# Designing a nanobody against a tRNA ligase domain protein

The target is a His/Gly/Thr/Pro-type tRNA ligase C-terminal domain-containing protein from Gammaproteobacteria.

Target sequence: GSMERFIGILIENFAGHFPFWFAPKQVVICPITSEADDYGLEVLAACRKAGLRADADLRNEKISYKVREHSLGKVPVILAVGKKE

Starting nanobody (both chains are numbered sequentially): QVQLVESGGGLVQAGDSLRVSCAGSGFKFGLYAMGWFRQAPGKEREFVASIDEDGGTEYADSVRGRFTISRDNAESMMYLQMNSLKPEDTAVYYCAASQIQRGNLRPEENYKYWGQGTQVTVSS

Structure prediction before any mutation:
């Protein structure tokens, strides 16, 4: 499906990017609202199936705060996701 | 809306077994790590057991070997089988859904959704 295609494109875009491939946490999924929590976890599962070291941040914090915190933690890919419609 | 509803609590004798259940609704149950916590009168709520989305489990030392956590994702249910119950196990038992999927599932601050609790009373 479209999620698998997106993940494949992500992997291709980071081919040869050594800091990405050596990062202990490569991707963090940040749902924008709690309504996106289920979709965020679906994306997480797909990332892990593709062999990526990934996590999700479902905390009740503003999306800008979550993105900033993970950027400061040197996570190379941070995905802000809305609910799937 | 997300709901977690515990059931199966009651009054039992020391040494008995009891199974408590947690029904989840309003979310895709199988995507979440889940946990059981308990709170005895006058004490802080404490971790009892957790089960991740892949079925991996962890237990507090005080219950290891006596309690078994399990889940049925098709029915959106989580269970806690409590064997060899002691008076010290008397508490309100809460189910909870985690806001993290990797890392430490013991701290209650890593859980986002909570049930109302079910009372378990173990008499000597």

All structures here are computed, so every effect on binding is a prediction rather than a measurement.

## 1. Positions 28 and 31

How does the starting nanobody, the first baseline, respond to K28→E and L31→T in CDR1?

The candidate is predicted to bind worse, and the model cannot place it reliably. In the baseline, binder K28 forms a salt bridge with target E42 and a backbone hydrogen bond with D38, while binder L31 rests against target D38 and L41. Glutamate probably brings repulsion to this acidic helix, and threonine offers less nonpolar surface.

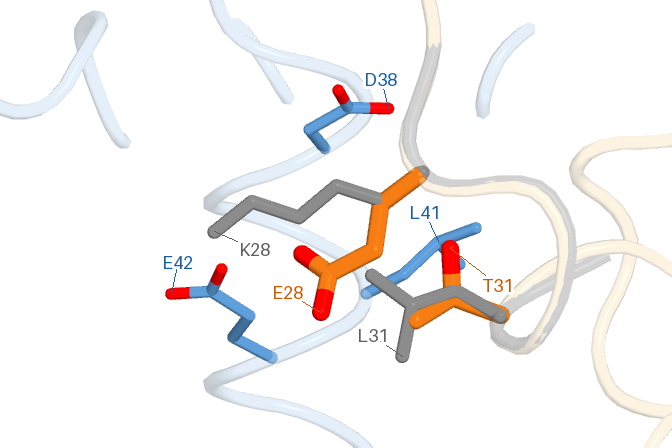
K28→E and L31→T overlaid on the baseline pose near target D38, L41 and E42, with old side chains gray, new ones orange and target residues blue. Only one of the repeated predictions is pictured each time, with dashes for its possible hydrogen bonds; some don't hold up in repeat predictions, and the text doesn't count them.

## 2. Positions 27, 28, 31 and 112

What follows from F27→N, K28→D and L31→D in CDR1, plus K112→R in CDR3?

This candidate ranks lower, with an uncertain binding position. The new aspartates would face the target's acidic D38 and E42. Binder K112 normally forms a salt bridge with target D37 and hydrogen bonds with S34 and the L58 backbone. Arginine keeps the charge but may not fit that arrangement.

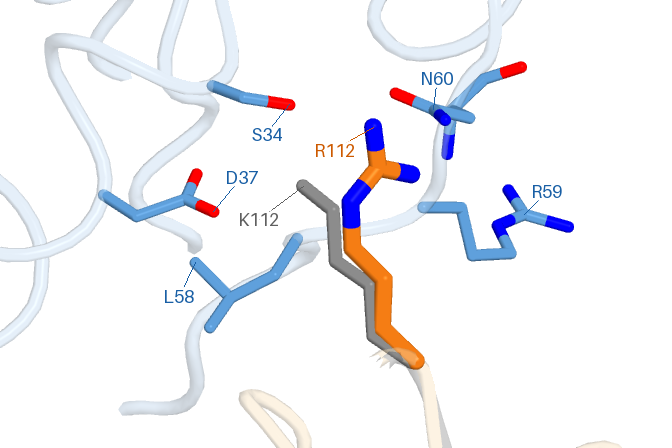
K112→R overlaid on the baseline pose near target S34, D37 and L58.

## 3. Positions 27, 31, 32 and 102

Does combining F27→P, L31→I, Y32→F and R102→K help?

Predicted binding is worse, and no dependable complex emerges. Phenylalanine lacks the hydroxyl that binder Y32 can offer in its hydrogen bond to target D38, and proline may distort CDR1. At binder position 102, lysine leaves a positive charge beside target R48.

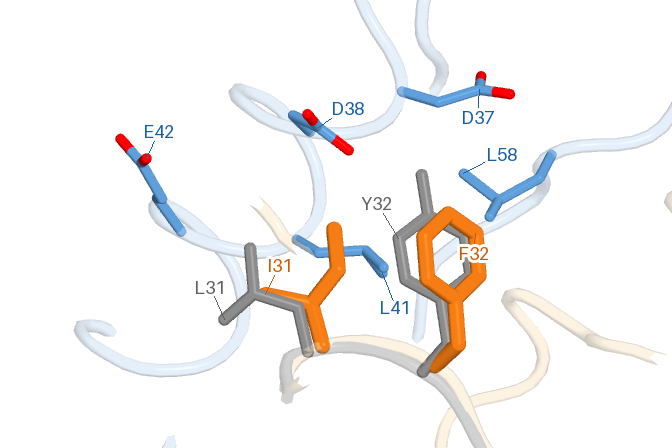
L31→I and Y32→F overlaid on the baseline pose near target D38 and L41.

## 4. Positions 28 and 31

How do K28→Y and L31→I fare together?

The pair ranks lower, and its docking is unresolved. Tyrosine cannot reproduce the salt bridge to target E42. Isoleucine is as hydrophobic as leucine but branches nearer the backbone, which may alter its fit against target L41.

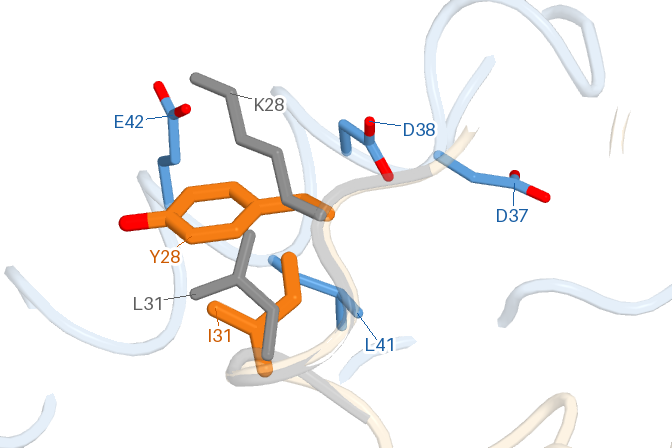
K28→Y and L31→I overlaid on the baseline pose near target D38, L41 and E42.

## 5. Positions 27 and 31

What happens with F27→E and L31→T?

The nanobody is predicted to bind worse, with no trustworthy placement. Binder F27 only grazes target D38, but a glutamate there could repel it. Threonine may also cover target L41 less well than leucine does.

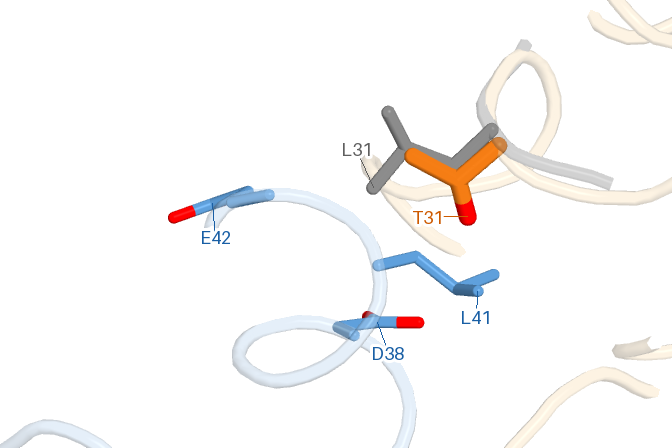
L31→T overlaid on the baseline pose near target D38, L41 and E42.

## 6. Positions 27, 31, 98 and 101

Where does a candidate with F27→M, L31→N, S98→F and Q101→E rank?

It ranks lower, and the model does not settle on a complex. Binder L31 and Q101 both lean on target L41, and Q101 also reaches L44. More polar replacements may suit this hydrophobic patch poorly. Phenylalanine also adds bulk where binder S98 just brushes target L58.

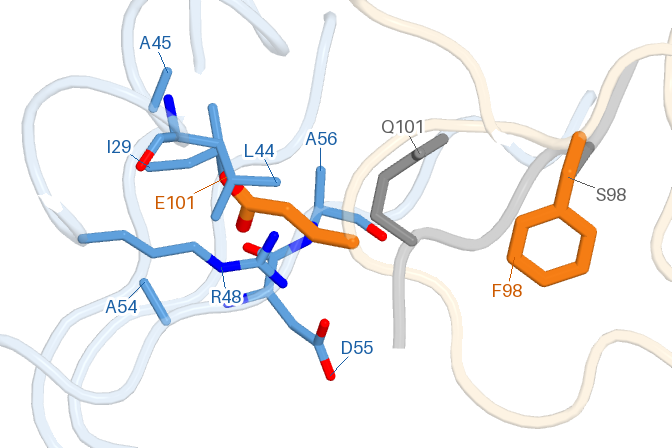
Q101→E and S98→F overlaid on the baseline pose near target L44, R48 and D55.

## 7. Position 99

What does Q99→A in CDR3 do on its own?

The candidate is predicted to bind better and becomes the baseline. Like glutamine, alanine lies against target L58 and R59, but its backbone now hydrogen-bonds to the backbone of L58. The smaller side chain probably lets the two loops approach more closely.

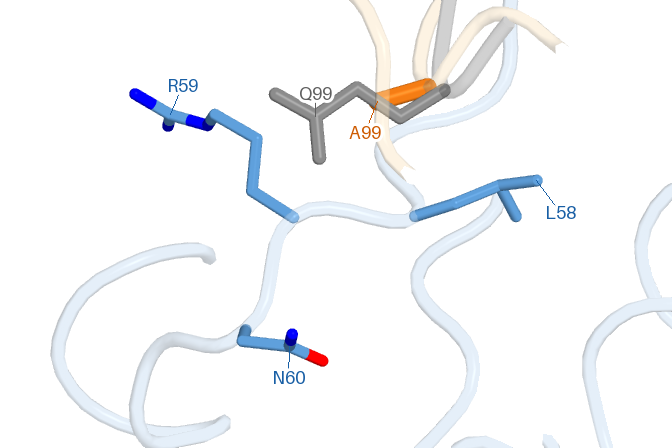
Q99→A beside target L58, R59 and N60.

## 8. Positions 27 and 54

With A99 in place, what is the effect of F27→Y and the CDR2 mutation D54→N?

The result ranks lower. Tyrosine skims target D38 just as phenylalanine does. Binder D54 forms a salt bridge with target R48 in this baseline, whereas neutral asparagine makes no lasting contact. That lost charge pair is the likelier cause.

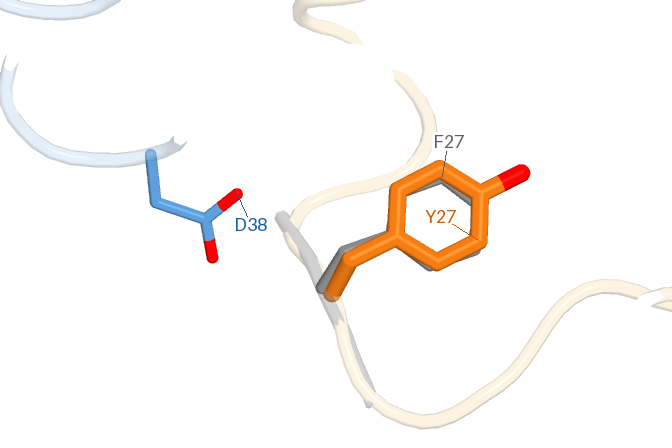
F27→Y beside target D38.

## 9. Positions 28, 31, 102 and 113

How do K28→Y, L31→K, R102→H and Y113→S compare with the baseline?

They rank far lower, leaving the binding position in doubt. The mutations remove the lysine paired with target E42, put a charge beside hydrophobic L41 and shorten the tyrosine that hydrogen-bonds to D37. Histidine also replaces an arginine lying against target R48 and D55. Their separate effects cannot be distinguished.

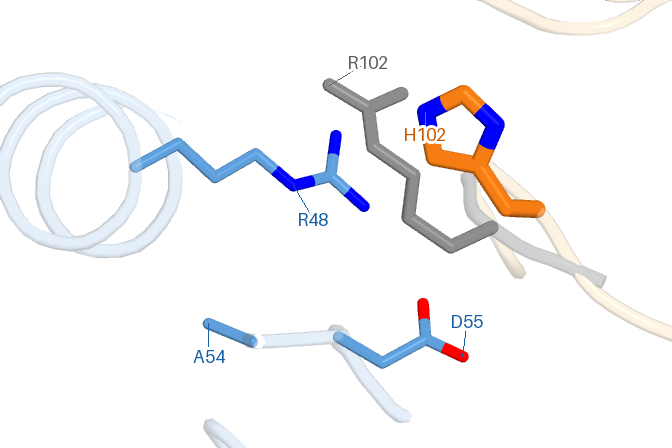
R102→H near target R48, A54 and D55.

## 10. Position 28

What does K28→H do by itself?

Predicted binding becomes far worse, and the candidate cannot be docked convincingly. Histidine is shorter than lysine and mostly neutral, so it probably cannot sustain the salt bridge to target E42.

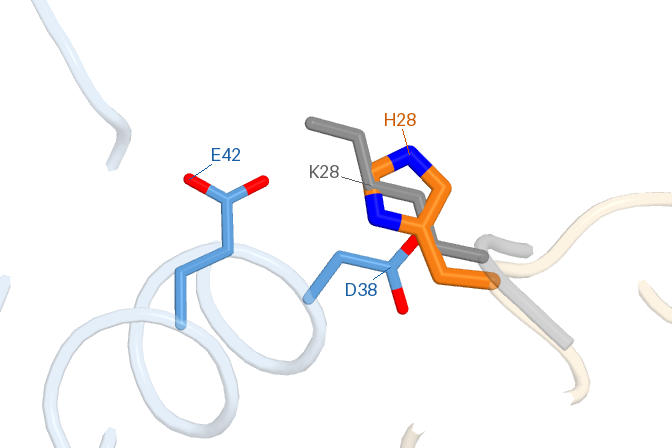
K28→H near target D38 and E42.

## 11. Positions 58 and 99

Is the nanobody improved by E58→N in CDR2 and A99→V?

It ranks lower, with no reliable pose. Binder E58 has no persistent target contact, so suspicion falls on valine. Its branched side chain may hinder the close backbone approach to target L58, although the mutation is not tested alone.

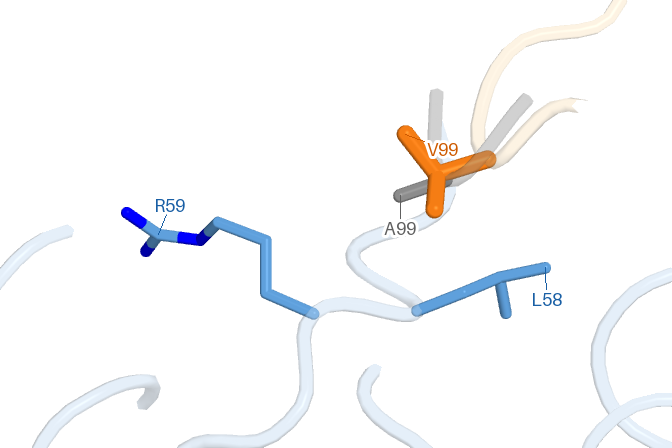
A99→V near target L58 and R59.

## 12. Position 56

What changes with G56→D in CDR2?

The candidate ranks about the same, and the baseline stays. Neither glycine nor aspartate keeps contact with the target, so the added charge apparently has nothing to act on.

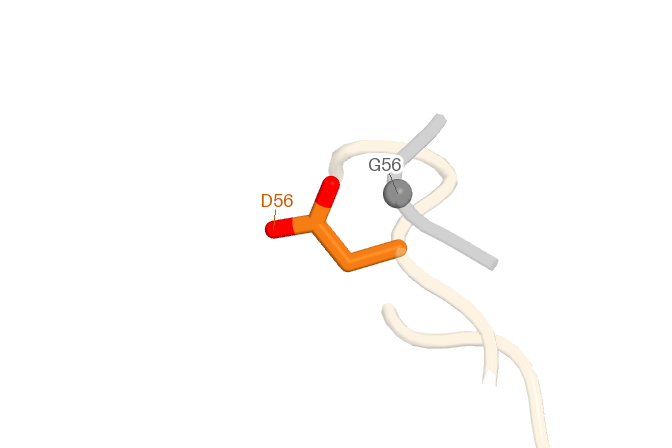
G56→D, with no target residue close enough to draw.

## 13. Position 28

How does the single mutation K28→N fare?

It is predicted to bind far worse, and its placement is unclear. Asparagine can form hydrogen bonds but lacks lysine's reach and charge. This baseline seems to rely on both to engage target D38 and E42.

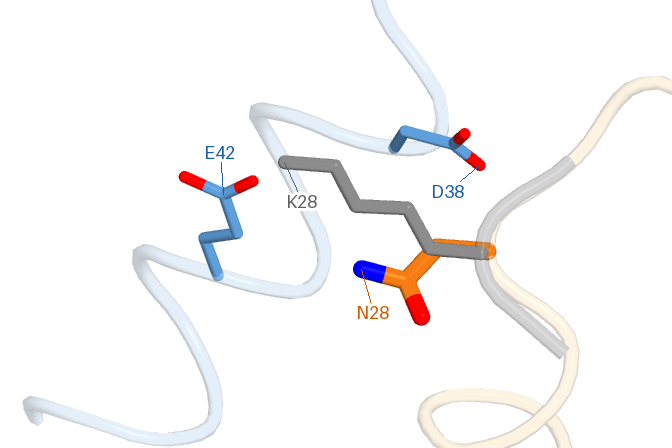
K28→N near target D38 and E42.

## 14. Positions 28 and 101

What comes of pairing K28→E with Q101→L?

The pair ranks far lower, without a credible complex. Leucine might suit target L41 and L44, which binder Q101 touches. Any such benefit could be masked by glutamate, which turns the attraction to target E42 into likely repulsion.

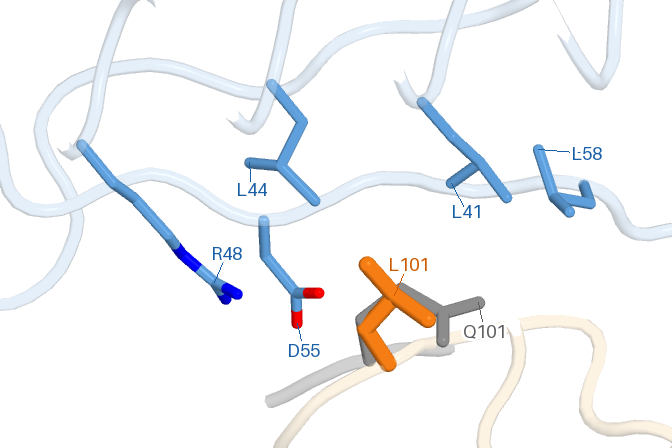
Q101→L near target L41, L44 and D55.

## 15. Positions 27 and 28

What happens when F27→N and K28→H are made together?

This candidate is predicted to bind far better and becomes the baseline. Binder N27 sits against target D38 and hydrogen-bonds to it, where phenylalanine made only a glancing contact. Binder H28 touches D38 and E42, with a hydrogen bond to E42 replacing the salt bridge.

Elsewhere, the binder's Q1 backbone bonds to target D38, and L31 reaches target A45. Binder Y32 loses its bond to target D38, binder D54 its salt bridge to R48, and Q101 its contact with L41. Since K28→H alone ranks far lower, histidine's value depends on its neighbor, perhaps because replacing F27 lets CDR1 settle differently.

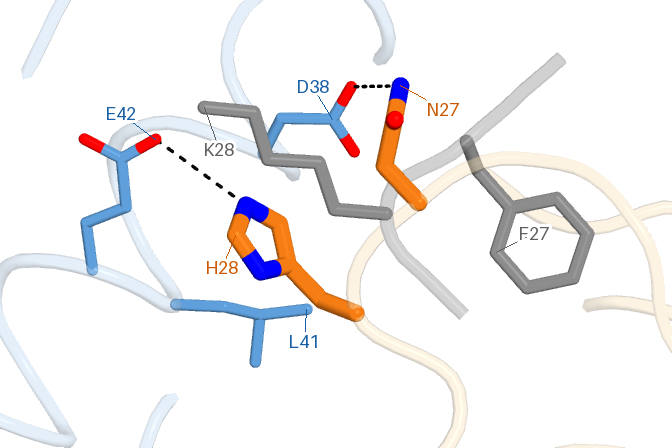
F27→N and K28→H beside target D38, L41 and E42.

## 16. Positions 101 and 112

How does this baseline respond to Q101→E and K112→T?

Its predicted binding is far worse, and the pose becomes uncertain. Threonine is too short and lacks the charge to replace binder K112, which pairs with target D37 and hydrogen-bonds to S34, N60 and the L58 backbone. Glutamate also adds negative charge near target D55, which the binder's Q101 backbone engages.

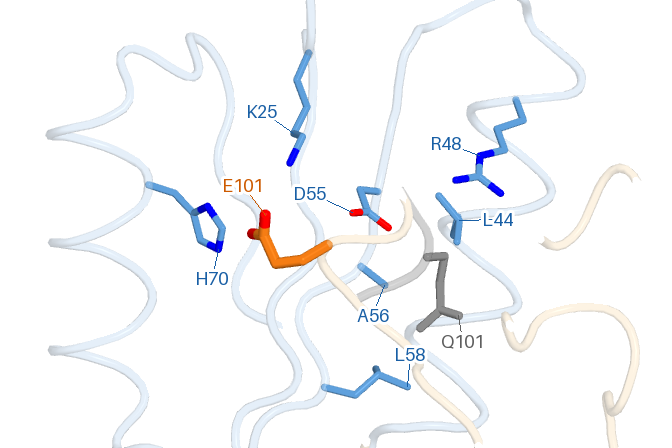
Q101→E overlaid on the baseline pose near target L44, R48 and D55.

## 17. Positions 32, 53, 102 and 112

What is the combined effect of Y32→H, E53→Q, R102→Y and K112→L?

The candidate ranks far lower. Binder L112 still touches target L58 but loses all of lysine's polar bonds. H32 gives up tyrosine's packing against target L41 and L58, and Q53 loses the salt bridge to R48. Binder Q1 and N27 also lose their bonds to target D38.

There are gains: binder Y102 lies against target L44, R48 and D55 and hydrogen-bonds to R48, while binder D54 pairs with R48. The losses apparently outweigh them.

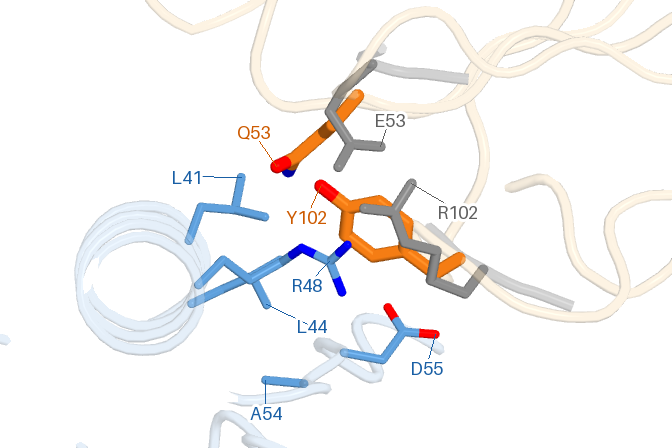
R102→Y and E53→Q near target L44, R48 and D55.

## 18. Positions 27, 58, 100 and 102

Where do N27→D, E58→N, I100→V and R102→Y leave the nanobody?

It ranks higher, and all these mutations enter the baseline. Binder Y102 lies against target L44, R48 and D55, keeping the backbone bond to D55 without arginine's like charge beside R48. Binder Y32 regains its bond to target D38, and Q101 again touches L41 and L44.

Binder D27 loses its hold on target D38, N58 makes no stable contact, and V100, like isoleucine, only brushes the target. The binder's E53 salt bridge to target R48 and its L31 contact with A45 also disappear. Tyrosine is a plausible source of the gain, but this candidate alone cannot show that.

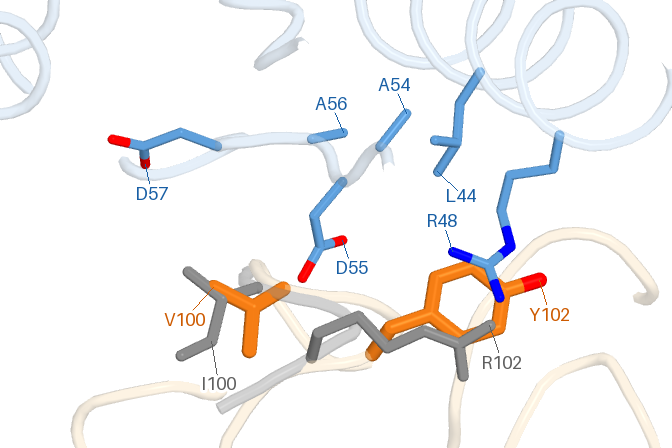
R102→Y and I100→V near target L44, R48, D55 and A56.

## 19. Position 102

What does Y102→R do on its own?

The candidate is predicted to bind worse, so tyrosine stays. Arginine forms a salt bridge with target D55, and binder E53 pairs with target R48 again. However, arginine loses the packing against L44 and R48 and puts positive charge next to R48. Binder H28 and Y32 also lose their hydrogen bonds to the target, and Q101 leaves L41. An uncharged ring appears to suit this site better, despite the added salt bridges.

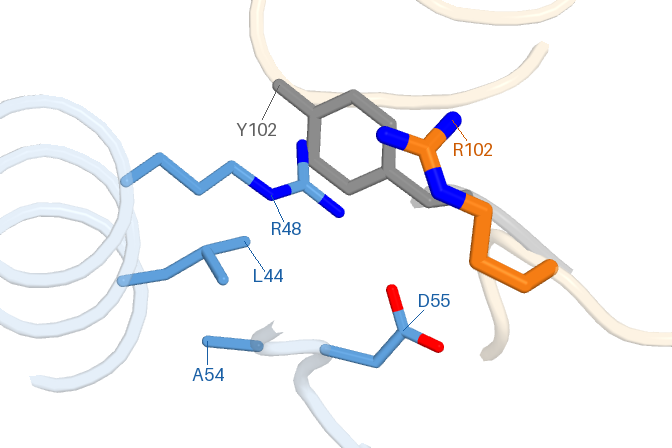
Y102→R near target L44, R48 and D55.

## The resulting design

Candidate 18 is the best overall, carrying F27→D, K28→H, E58→N, Q99→A, I100→V and R102→Y. It is predicted to bind far better than the starting nanobody, with moderate confidence in the modeled interface.

Final sequence: QVQLVESGGGLVQAGDSLRVSCAGSGDHFGLYAMGWFRQAPGKEREFVASIDEDGGTNYADSVRGRFTISRDNAESMMYLQMNSLKPEDTAVYYCAASAVQYGNLRPEENYKYWGQGTQVTVSS

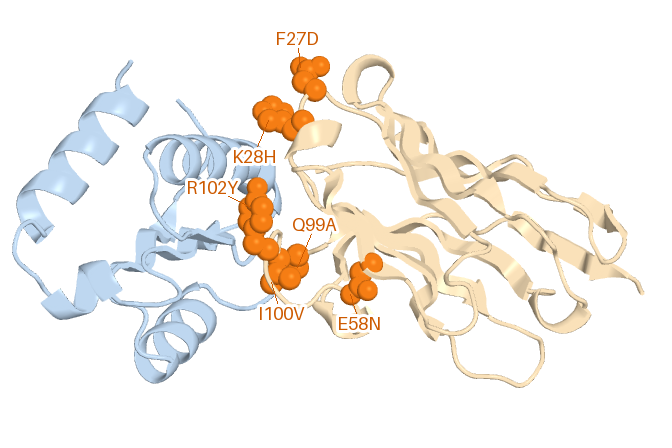
The final complex, with the target pale blue, the binder pale orange and side chains that differ from the start shown as orange spheres.

## What this target wants from a binder

In CDR3, the predictions favor a small alanine at 99, whose backbone meets target L58, and tyrosine over arginine at 102, against target L44, R48 and D55. The backbones of binder residues 101 to 103 also engage D55. Binder K112 supplies positive charge to target D37 and hydrogen bonds around it, while Y113 also bonds to D37.

Along the target's helix, the predictions favor binder L31, Y32 and Q101 covering L41, with Y32 bonding to D38. Position 28 needs a partner for target E42: lysine when F27 is present, or histidine alongside N27 or D27.

The predictions argue against acidic residues at 28, positive charge beside target R48, and replacing L31, Q101 or K112. Apart from the charge beside R48, those warnings rest on combined mutations, so the blame is uncertain. Neighboring positions are best judged together, since the same histidine ranks far lower or far higher depending on the residue next to it.